Redesigning a nanobody against a Fervidobacterium protein

The target was a putative transcriptional regulator from Fervidobacterium: MWFVVDYHSPVPIYVQIKEKVKVLILSGKLKPGDFLPSIRTLAKDLGVNVNTVARAYRELELEGVIRAERGEGYTVVGLENAVHEKIKQQIITELESVLRRCKELKIDKSTVFSLVEKIYQQSTQSSHQYKEGENNGN

The starting nanobody, numbered sequentially along its chain, was: QVQLQESGGGLVQPGGSLRLSCAASGTIFSELDLGWYRQAPGKERELVASITPKDYIIYAESVEGRFTISRDNVKNTLYLQMNSLKPEDTAMYYCRDILSGSWGQGTQVTVSS

In silico complex, binder last:
């Protein structure tokens, strides 16, 4: 399973696929030269029409993010730095929108901070104390 | 299994025109999601234009306004009309069935004075 899509989102499924591929590239889980799943395999895994995946791949190809290979597959080309910054800014804007709704619903600030700590602790680099005493390779 | 055969390539002067054809067999042509790709010497294959069964068309920015993709479901043939050709358009041109990933053999287009 590469990722999941939300059938009930107002965002079209092919757009969701494009954005999740770009996030995988940005996070380093997909690297330049890596193969993506075939259109048919990804469509089966996501439970979506093959034409939806084909559209997503075709648009990613025109954007220079992926490339069709001489065989049957696609490989990652990468993202330009400007695209990296645009994606990060979009995510920050979404976070602000969610936090404003938390404030409107009077969700306690400490609850939000606890969630941030939990999520960042999974992916956060070791502190300098860890470097001095042990290697914590989370 | 789809079979694809390109034709119509050749040598042309800058500013000239060519019309490429891709004959398809071995499947229902009107249901194919088809694309034209090109590969210049020393470069990777790149998508030039594509057309869906419902005639939704996408072009690469470098060819938009100069190239026209179309299909003839009676003749089972995909076309690429190439106008205002530039030396940068010199490449081997391939048609592709996008869903299966099948490629044609290619037809050479050379634009030189």
């Amino acid at each position: 399973m590469w990722f999941v899509v939300d059938y009930h989102s107002p965002v079209p499924i092919y757009v969701q696929i494009k954005e999740k591929v770009k996030v995988l590239i940005l996070s380093g889980k997909l690297k330049p030269g890596d193969f993506l799943p075939s259109i048919r395999t990804l469509a089966k895994d996501l439970g979506v029409n093959v034409n939806t995946v084909a559209r997503a791949y075709r648009e990613l190809e025109l954007e220079g993010v992926i490339r069709a290979e001489r065989g049957e597959g696609y490989t990652v080309v990468g993202l330009e730095n400007a695209v990296h910054e645009k994606i990060k800014q979009q995510i920050i804007t979404e976070l602000e929108s969610v936090l404003r709704r938390c404030k409107e619903l009077k969700i306690d600030k400490s609850t939000v901070f606890s969630l941030v700590e939990k999520i960042y602790q999974q992916s956060t680099q070791s502190s300098h104390q860890y470097k001095e005493g042990e290697n914590n390779g989370n | 299994q789809v079979q694809l055969q390109e034709s119509g390539g050749g040598l042309v002067q800058p500013g000239g025109s060519l019309r490429l054809s891709c004959a398809a067999s071995g499947t229902i042509f009107s249901e194919l999601d088809l694309g034209w790709y090109r590969q210049a010497p020393g470069k990777e294959r790149e998508l030039v234009a594509s057309i869906t069964p419902k005639d939704y068309i996408i072009y690469a920015e470098s060819v938009e306004g100069r190239f026209t993709i179309s299909r003839d479901n009676v003749k089972n043939t995909l076309y690429l009309q190439m106008n205002s050709l530039k030396p940068e358009d010199t490449a081997m041109y391939y048609c592709r069935d996008i869903l299966s990933g099948s490629w044609g053999q290619g037809t050479q287009v050379t634009v030189s004075s």

All structures and binding outcomes were computed predictions, not measurements.

Round 1. D33T removed a binder CDR1 aspartate that formed a salt bridge with target R58. With threonine swapped in, the nanobody ended up a weaker predicted binder, and the change was dropped. No reliable pose emerged, perhaps because the interface depended on an acidic partner for that arginine.

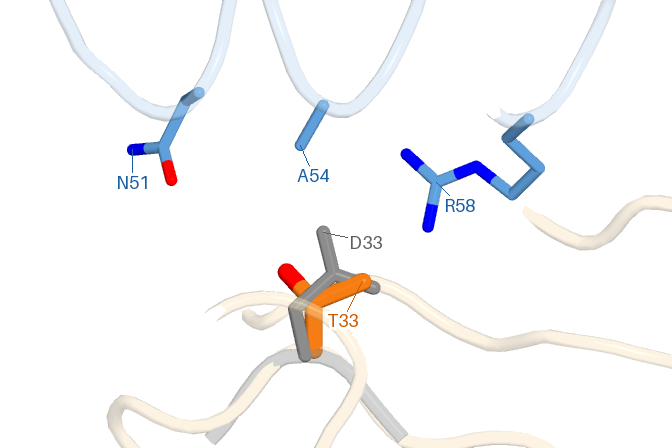
D33T laid onto the earlier pose, with the old side chain gray, the new one orange, and target N51, A54 and R58 blue. The close-ups each come from a single predicted structure, whose polar contacts are dashed; the text counts only contacts that most of the models share.

Round 2. Y56D changed a CDR2 tyrosine without lasting target contacts, and G101N a CDR3 glycine that grazed target G71 and E72. Against the starting design, the predicted advantage went to the variant, which became the working design. Binder N101 and G104 hydrogen-bonded to target E69 (at its backbone) and R70, respectively, replacing bonds from binder W103. Binder D56 made no stable contact, so the asparagine seemed the likelier contributor, although neither change was tested alone.

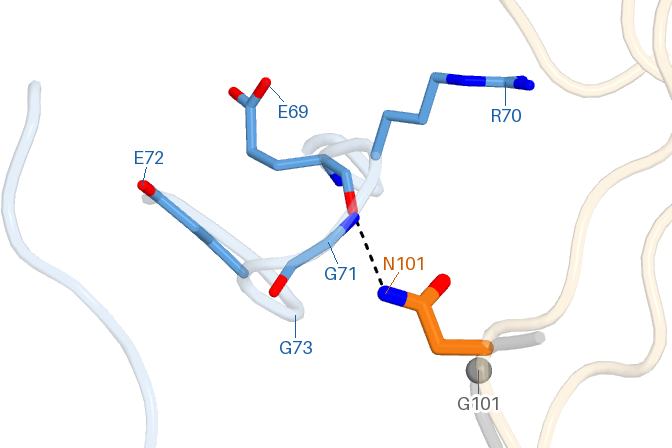
G101N beside target E69, R70, G71, E72 and G73.

Round 3. I58F enlarged a CDR2 residue resting against target L62, while N101S shortened the side chain bonded to the backbone of target E69. The model indicated greatly impaired binding, and both were discarded. Without a dependable pose, possible crowding by the ring could not be distinguished from loss of the hydrogen bond.

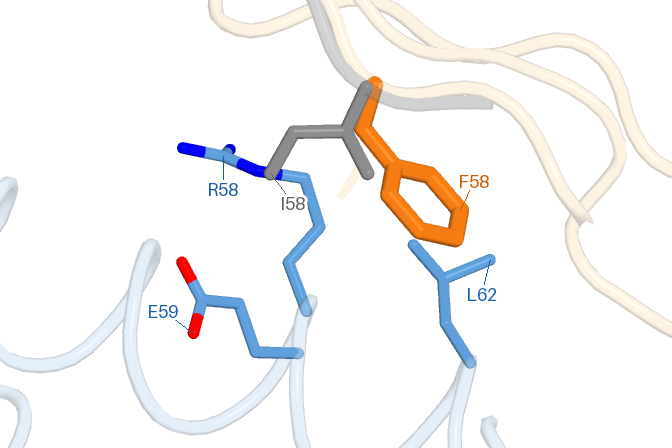
I58F laid onto the earlier pose, near target R58, E59 and L62.

Round 4. D33T was tried on the updated working design, where the aspartate still paired with target R58. With this change, affinity was expected to fall sharply, so aspartate stayed. The binder again could not be placed reliably, suggesting that it still needed the salt bridge.

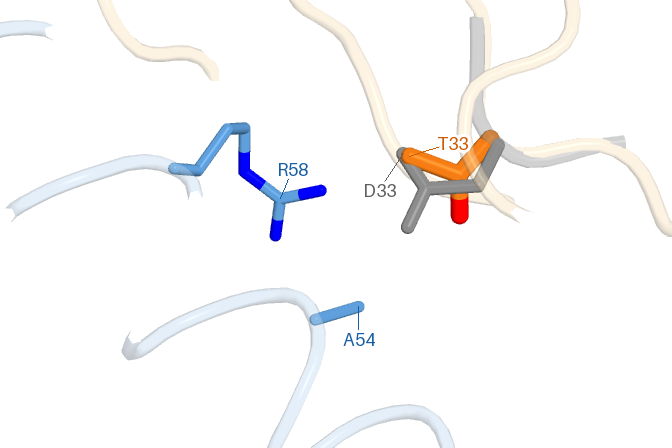
D33T laid onto the earlier pose, near target A54 and R58.

Round 5. D33N replaced the same partner of target R58 with a neutral amide. Scoring suggested much poorer binding, and the change was rejected. The pose was again uncertain. Because asparagine roughly preserved aspartate's shape, the missing negative charge was the likely cause.

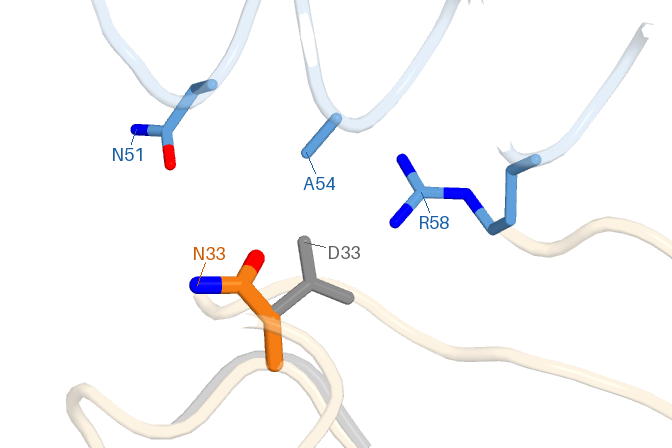
D33N laid onto the earlier pose, near target N51, A54 and R58.

Round 6. I58L moved the branch point of the binder side chain lying against target L62. Swapping in leucine gave a stronger predicted binder, and it was kept. Leucine touched target R58 as well as L62, so its shape probably fitted better along the arginine's nonpolar stem.

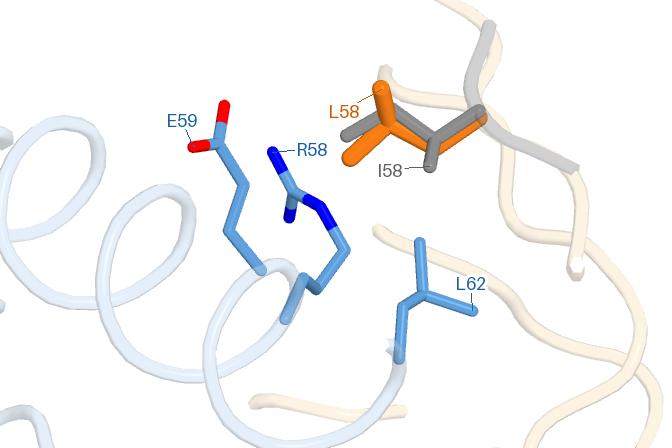
I58L beside target R58, E59 and L62.

Round 7. S100D put an acid in place of a CDR3 serine with no persistent target contact. Compared with the working design, the variant had the advantage in predicted binding and was carried forward. Binder D100 formed a salt bridge with target R40, apparently adding an anchor at a previously unpaired positive charge.

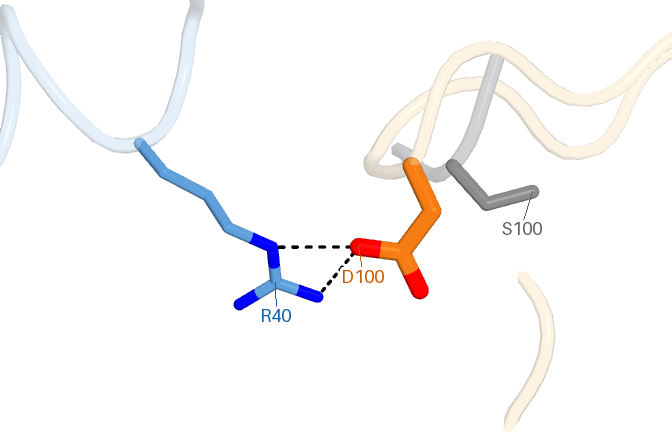
S100D beside target R40.

Round 8. D33T again removed the acid paired with target R58, while T52D added one at a CDR2 position that brushed the same arginine. The model indicated improved binding, and both changes were retained. Binder T33 hydrogen-bonded to target N51, whereas D52 only skimmed target N51 and R58. Binder S50 settled against target R58, and binder D56 gained packing and a salt bridge with target R55. Since D33T alone had fared poorly, the extra CDR2 charge may have compensated for it, although the changes from rounds 6 and 7 were also present now.

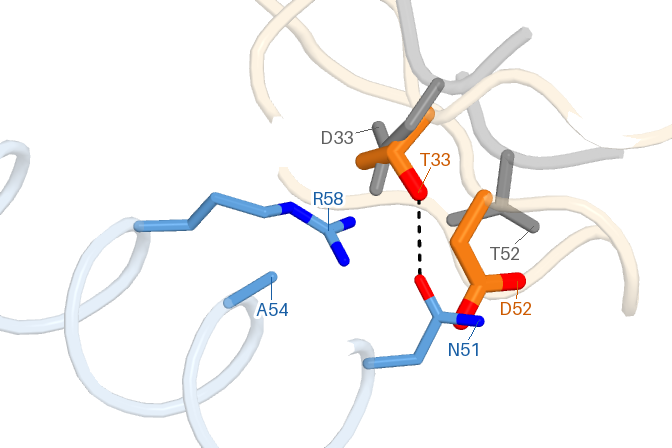
D33T and T52D beside target N51, A54 and R58.

Round 9. S50A removed the hydroxyl from a CDR2 serine that lay against target R58 and hydrogen-bonded to it. With alanine there, affinity was expected to drop steeply, and serine stayed. Alanine hardly reached the arginine, and binder D56 lost its bonds to target R58 and its packing against R55. The hydroxyl probably held the arginine in position for its other partners.

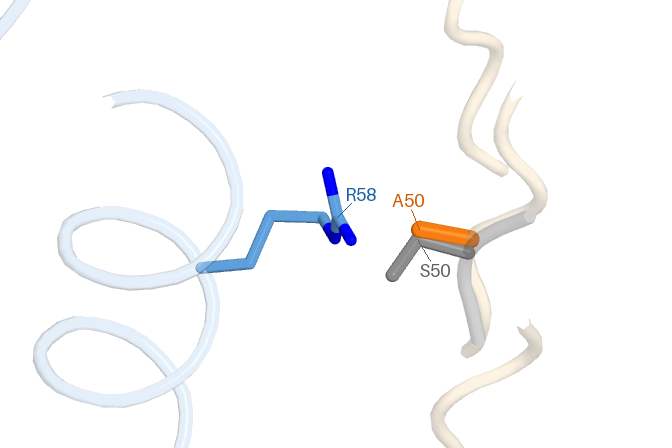
S50A beside target R58.

Round 10. T33W replaced the binder's hydrogen-bond partner for target N51, and D56Y removed the acid then bridging target R55 and R58. Scoring suggested far poorer binding, so neither was kept. Tryptophan lay across target N51, A54, R55 and R58, and tyrosine touched and hydrogen-bonded to target R55, but both salt bridges vanished and binder L47 and L58 lost some packing. Added bulk seemed a poor substitute for paired charges, although the two effects were not separated.

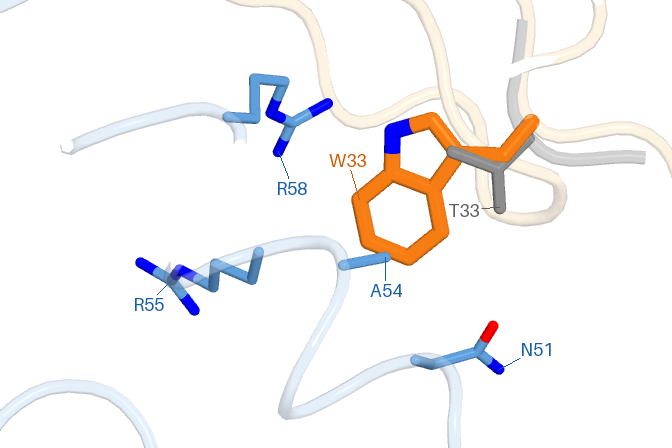
T33W beside target N51, A54, R55 and R58.

Round 11. I51L altered a CDR2 residue that grazed target R58, and L58H replaced the leucine nestled against target R55, R58 and L62. The predicted advantage lay heavily with the working design, which stood. Binder L51 remained marginal, while histidine hydrogen-bonded to target E59 but no longer leaned on target R58. Binder D56 also lost its bonds to that arginine, a disruption that plausibly outweighed the new bond.

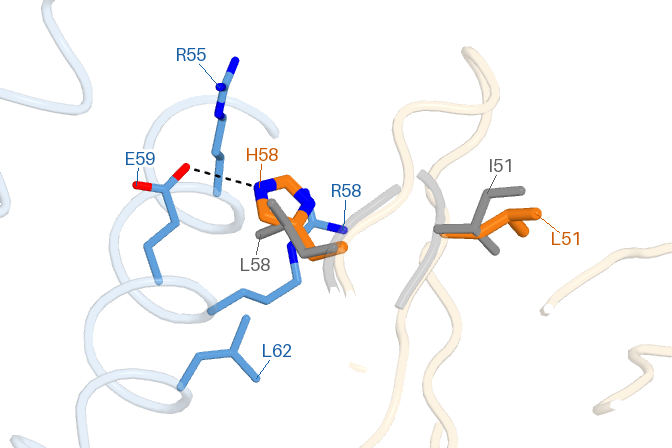
L58H and I51L beside target R55, R58, E59 and L62.

Round 12. I28T introduced a polar side chain at a CDR1 position lacking consistent target contact. The model indicated essentially unaltered binding, and the working design kept isoleucine. Threonine found no lasting partner either, which probably explained the tolerance.

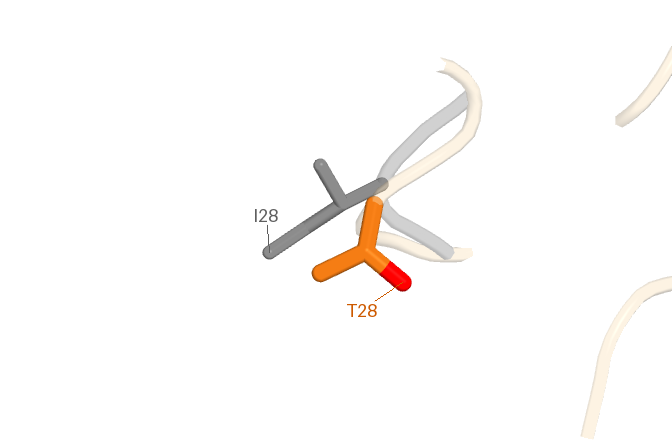
I28T, with no target residue close enough to draw.

Round 13. D52T reverted the binder acid lightly touching target N51 and R58, and L58I reverted the leucine contacting target R55, R58 and L62. With both reversions, affinity was expected to decrease greatly, and they were discarded. Isoleucine missed target R55, binder D56 lost its salt bridge to that residue, and binder S50 lost its packing against target R58. Reduced charge, altered branching or both may have loosened CDR2.

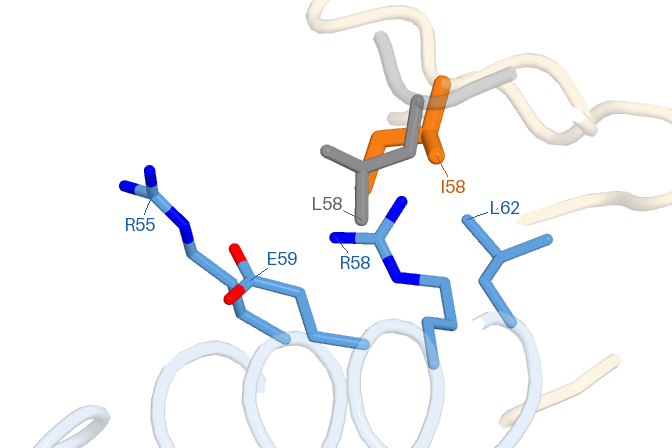
L58I beside target R55, R58, E59 and L62.

Round 14. D56K reversed the binder charge paired with target R55 and R58, while D100S removed the one paired with target R40. Scoring suggested much weaker binding, and both aspartates stayed. Lysine merely brushed target R58, serine held no contact, and binder T33, S50 and L58 each lost an interaction. Missing salt bridges, perhaps compounded by repulsion of the lysine, were the likely cause.

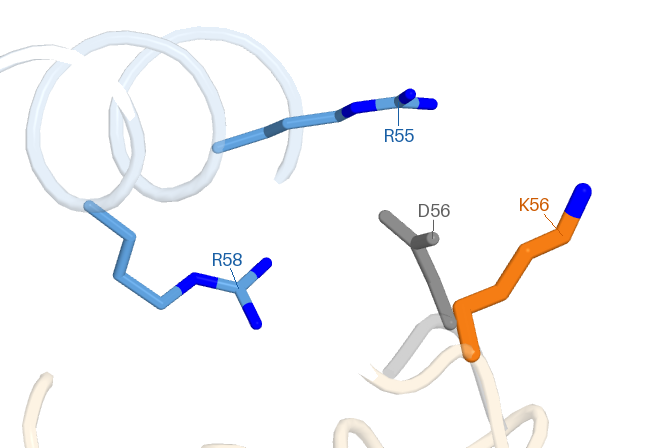
D56K beside target R55 and R58.

Round 15. D52T neutralized the binder acid near target N51 and R58, and D100Q the one paired with target R40. Swapping in both left a far weaker predicted binder, which was set aside. Glutamine only grazed target R40 and threonine target R58, while binder T33, S50 and D56 lost contacts. Rounds 13 and 15 shared the last two losses, hinting that binder D52 supported its neighbours indirectly.

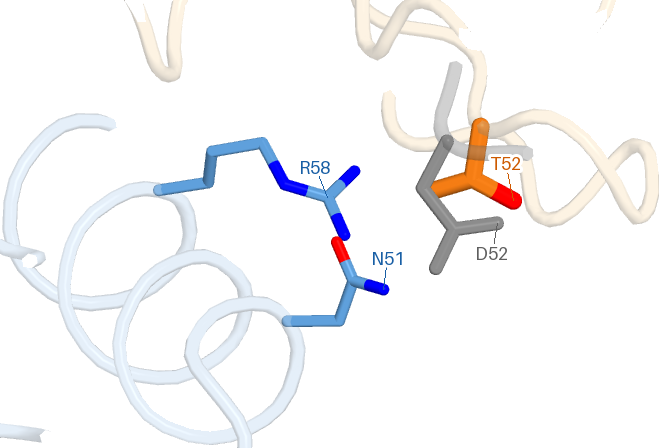
D52T beside target N51 and R58.

Round 16. L99F enlarged a CDR3 leucine seated against target I39 and V50. The working design held a large predicted advantage and was retained. Phenylalanine additionally reached target R40 and A54, but binder T33 lost its bond to target N51, and binder S50 and D56 each lost an interaction with target R58. The ring may have shifted the binder enough to disturb this polar network.

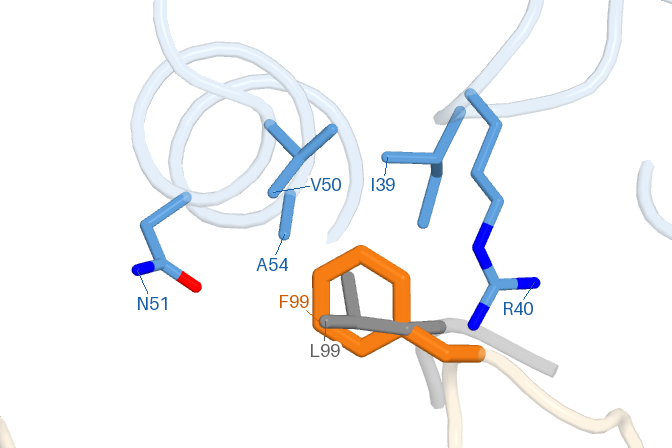
L99F beside target I39, R40, V50, N51 and A54.

The best design came from round 8 and was predicted to bind far better than the start, with a confidently modelled interface. It carried D33T, T52D, Y56D, I58L, S100D and G101N: QVQLQESGGGLVQPGGSLRLSCAASGTIFSELTLGWYRQAPGKERELVASIDPKDDILYAESVEGRFTISRDNVKNTLYLQMNSLKPEDTAMYYCRDILDNSWGQGTQVTVSS

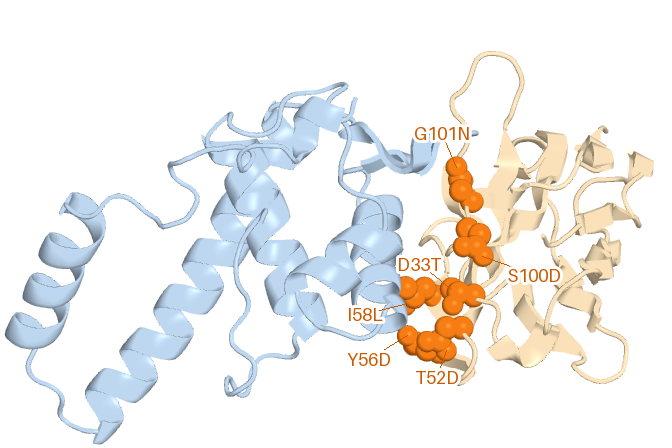
The final complex, with the target pale blue, the binder pale orange and the changed side chains as orange spheres.

Overall, the predictions favored acids facing the target's helical arginines: binder D56 at target R55 and R58, and binder D100 at target R40. They also favored a hydroxyl at binder position 50 and leucines at 58 and 99, against target L62 and the target's I39 and V50 patch, respectively. Binder T33 was favored only in a design that also carried D52, and binder N101 supplied an amide to the backbone of target E69. Binder Y37, E44, L47, R96 and W103 also carried the interface but were never varied. The predictions argued against removing acids without compensation, and against variants with aromatic rings at binder positions 33, 58 or 99, even when these made new contacts.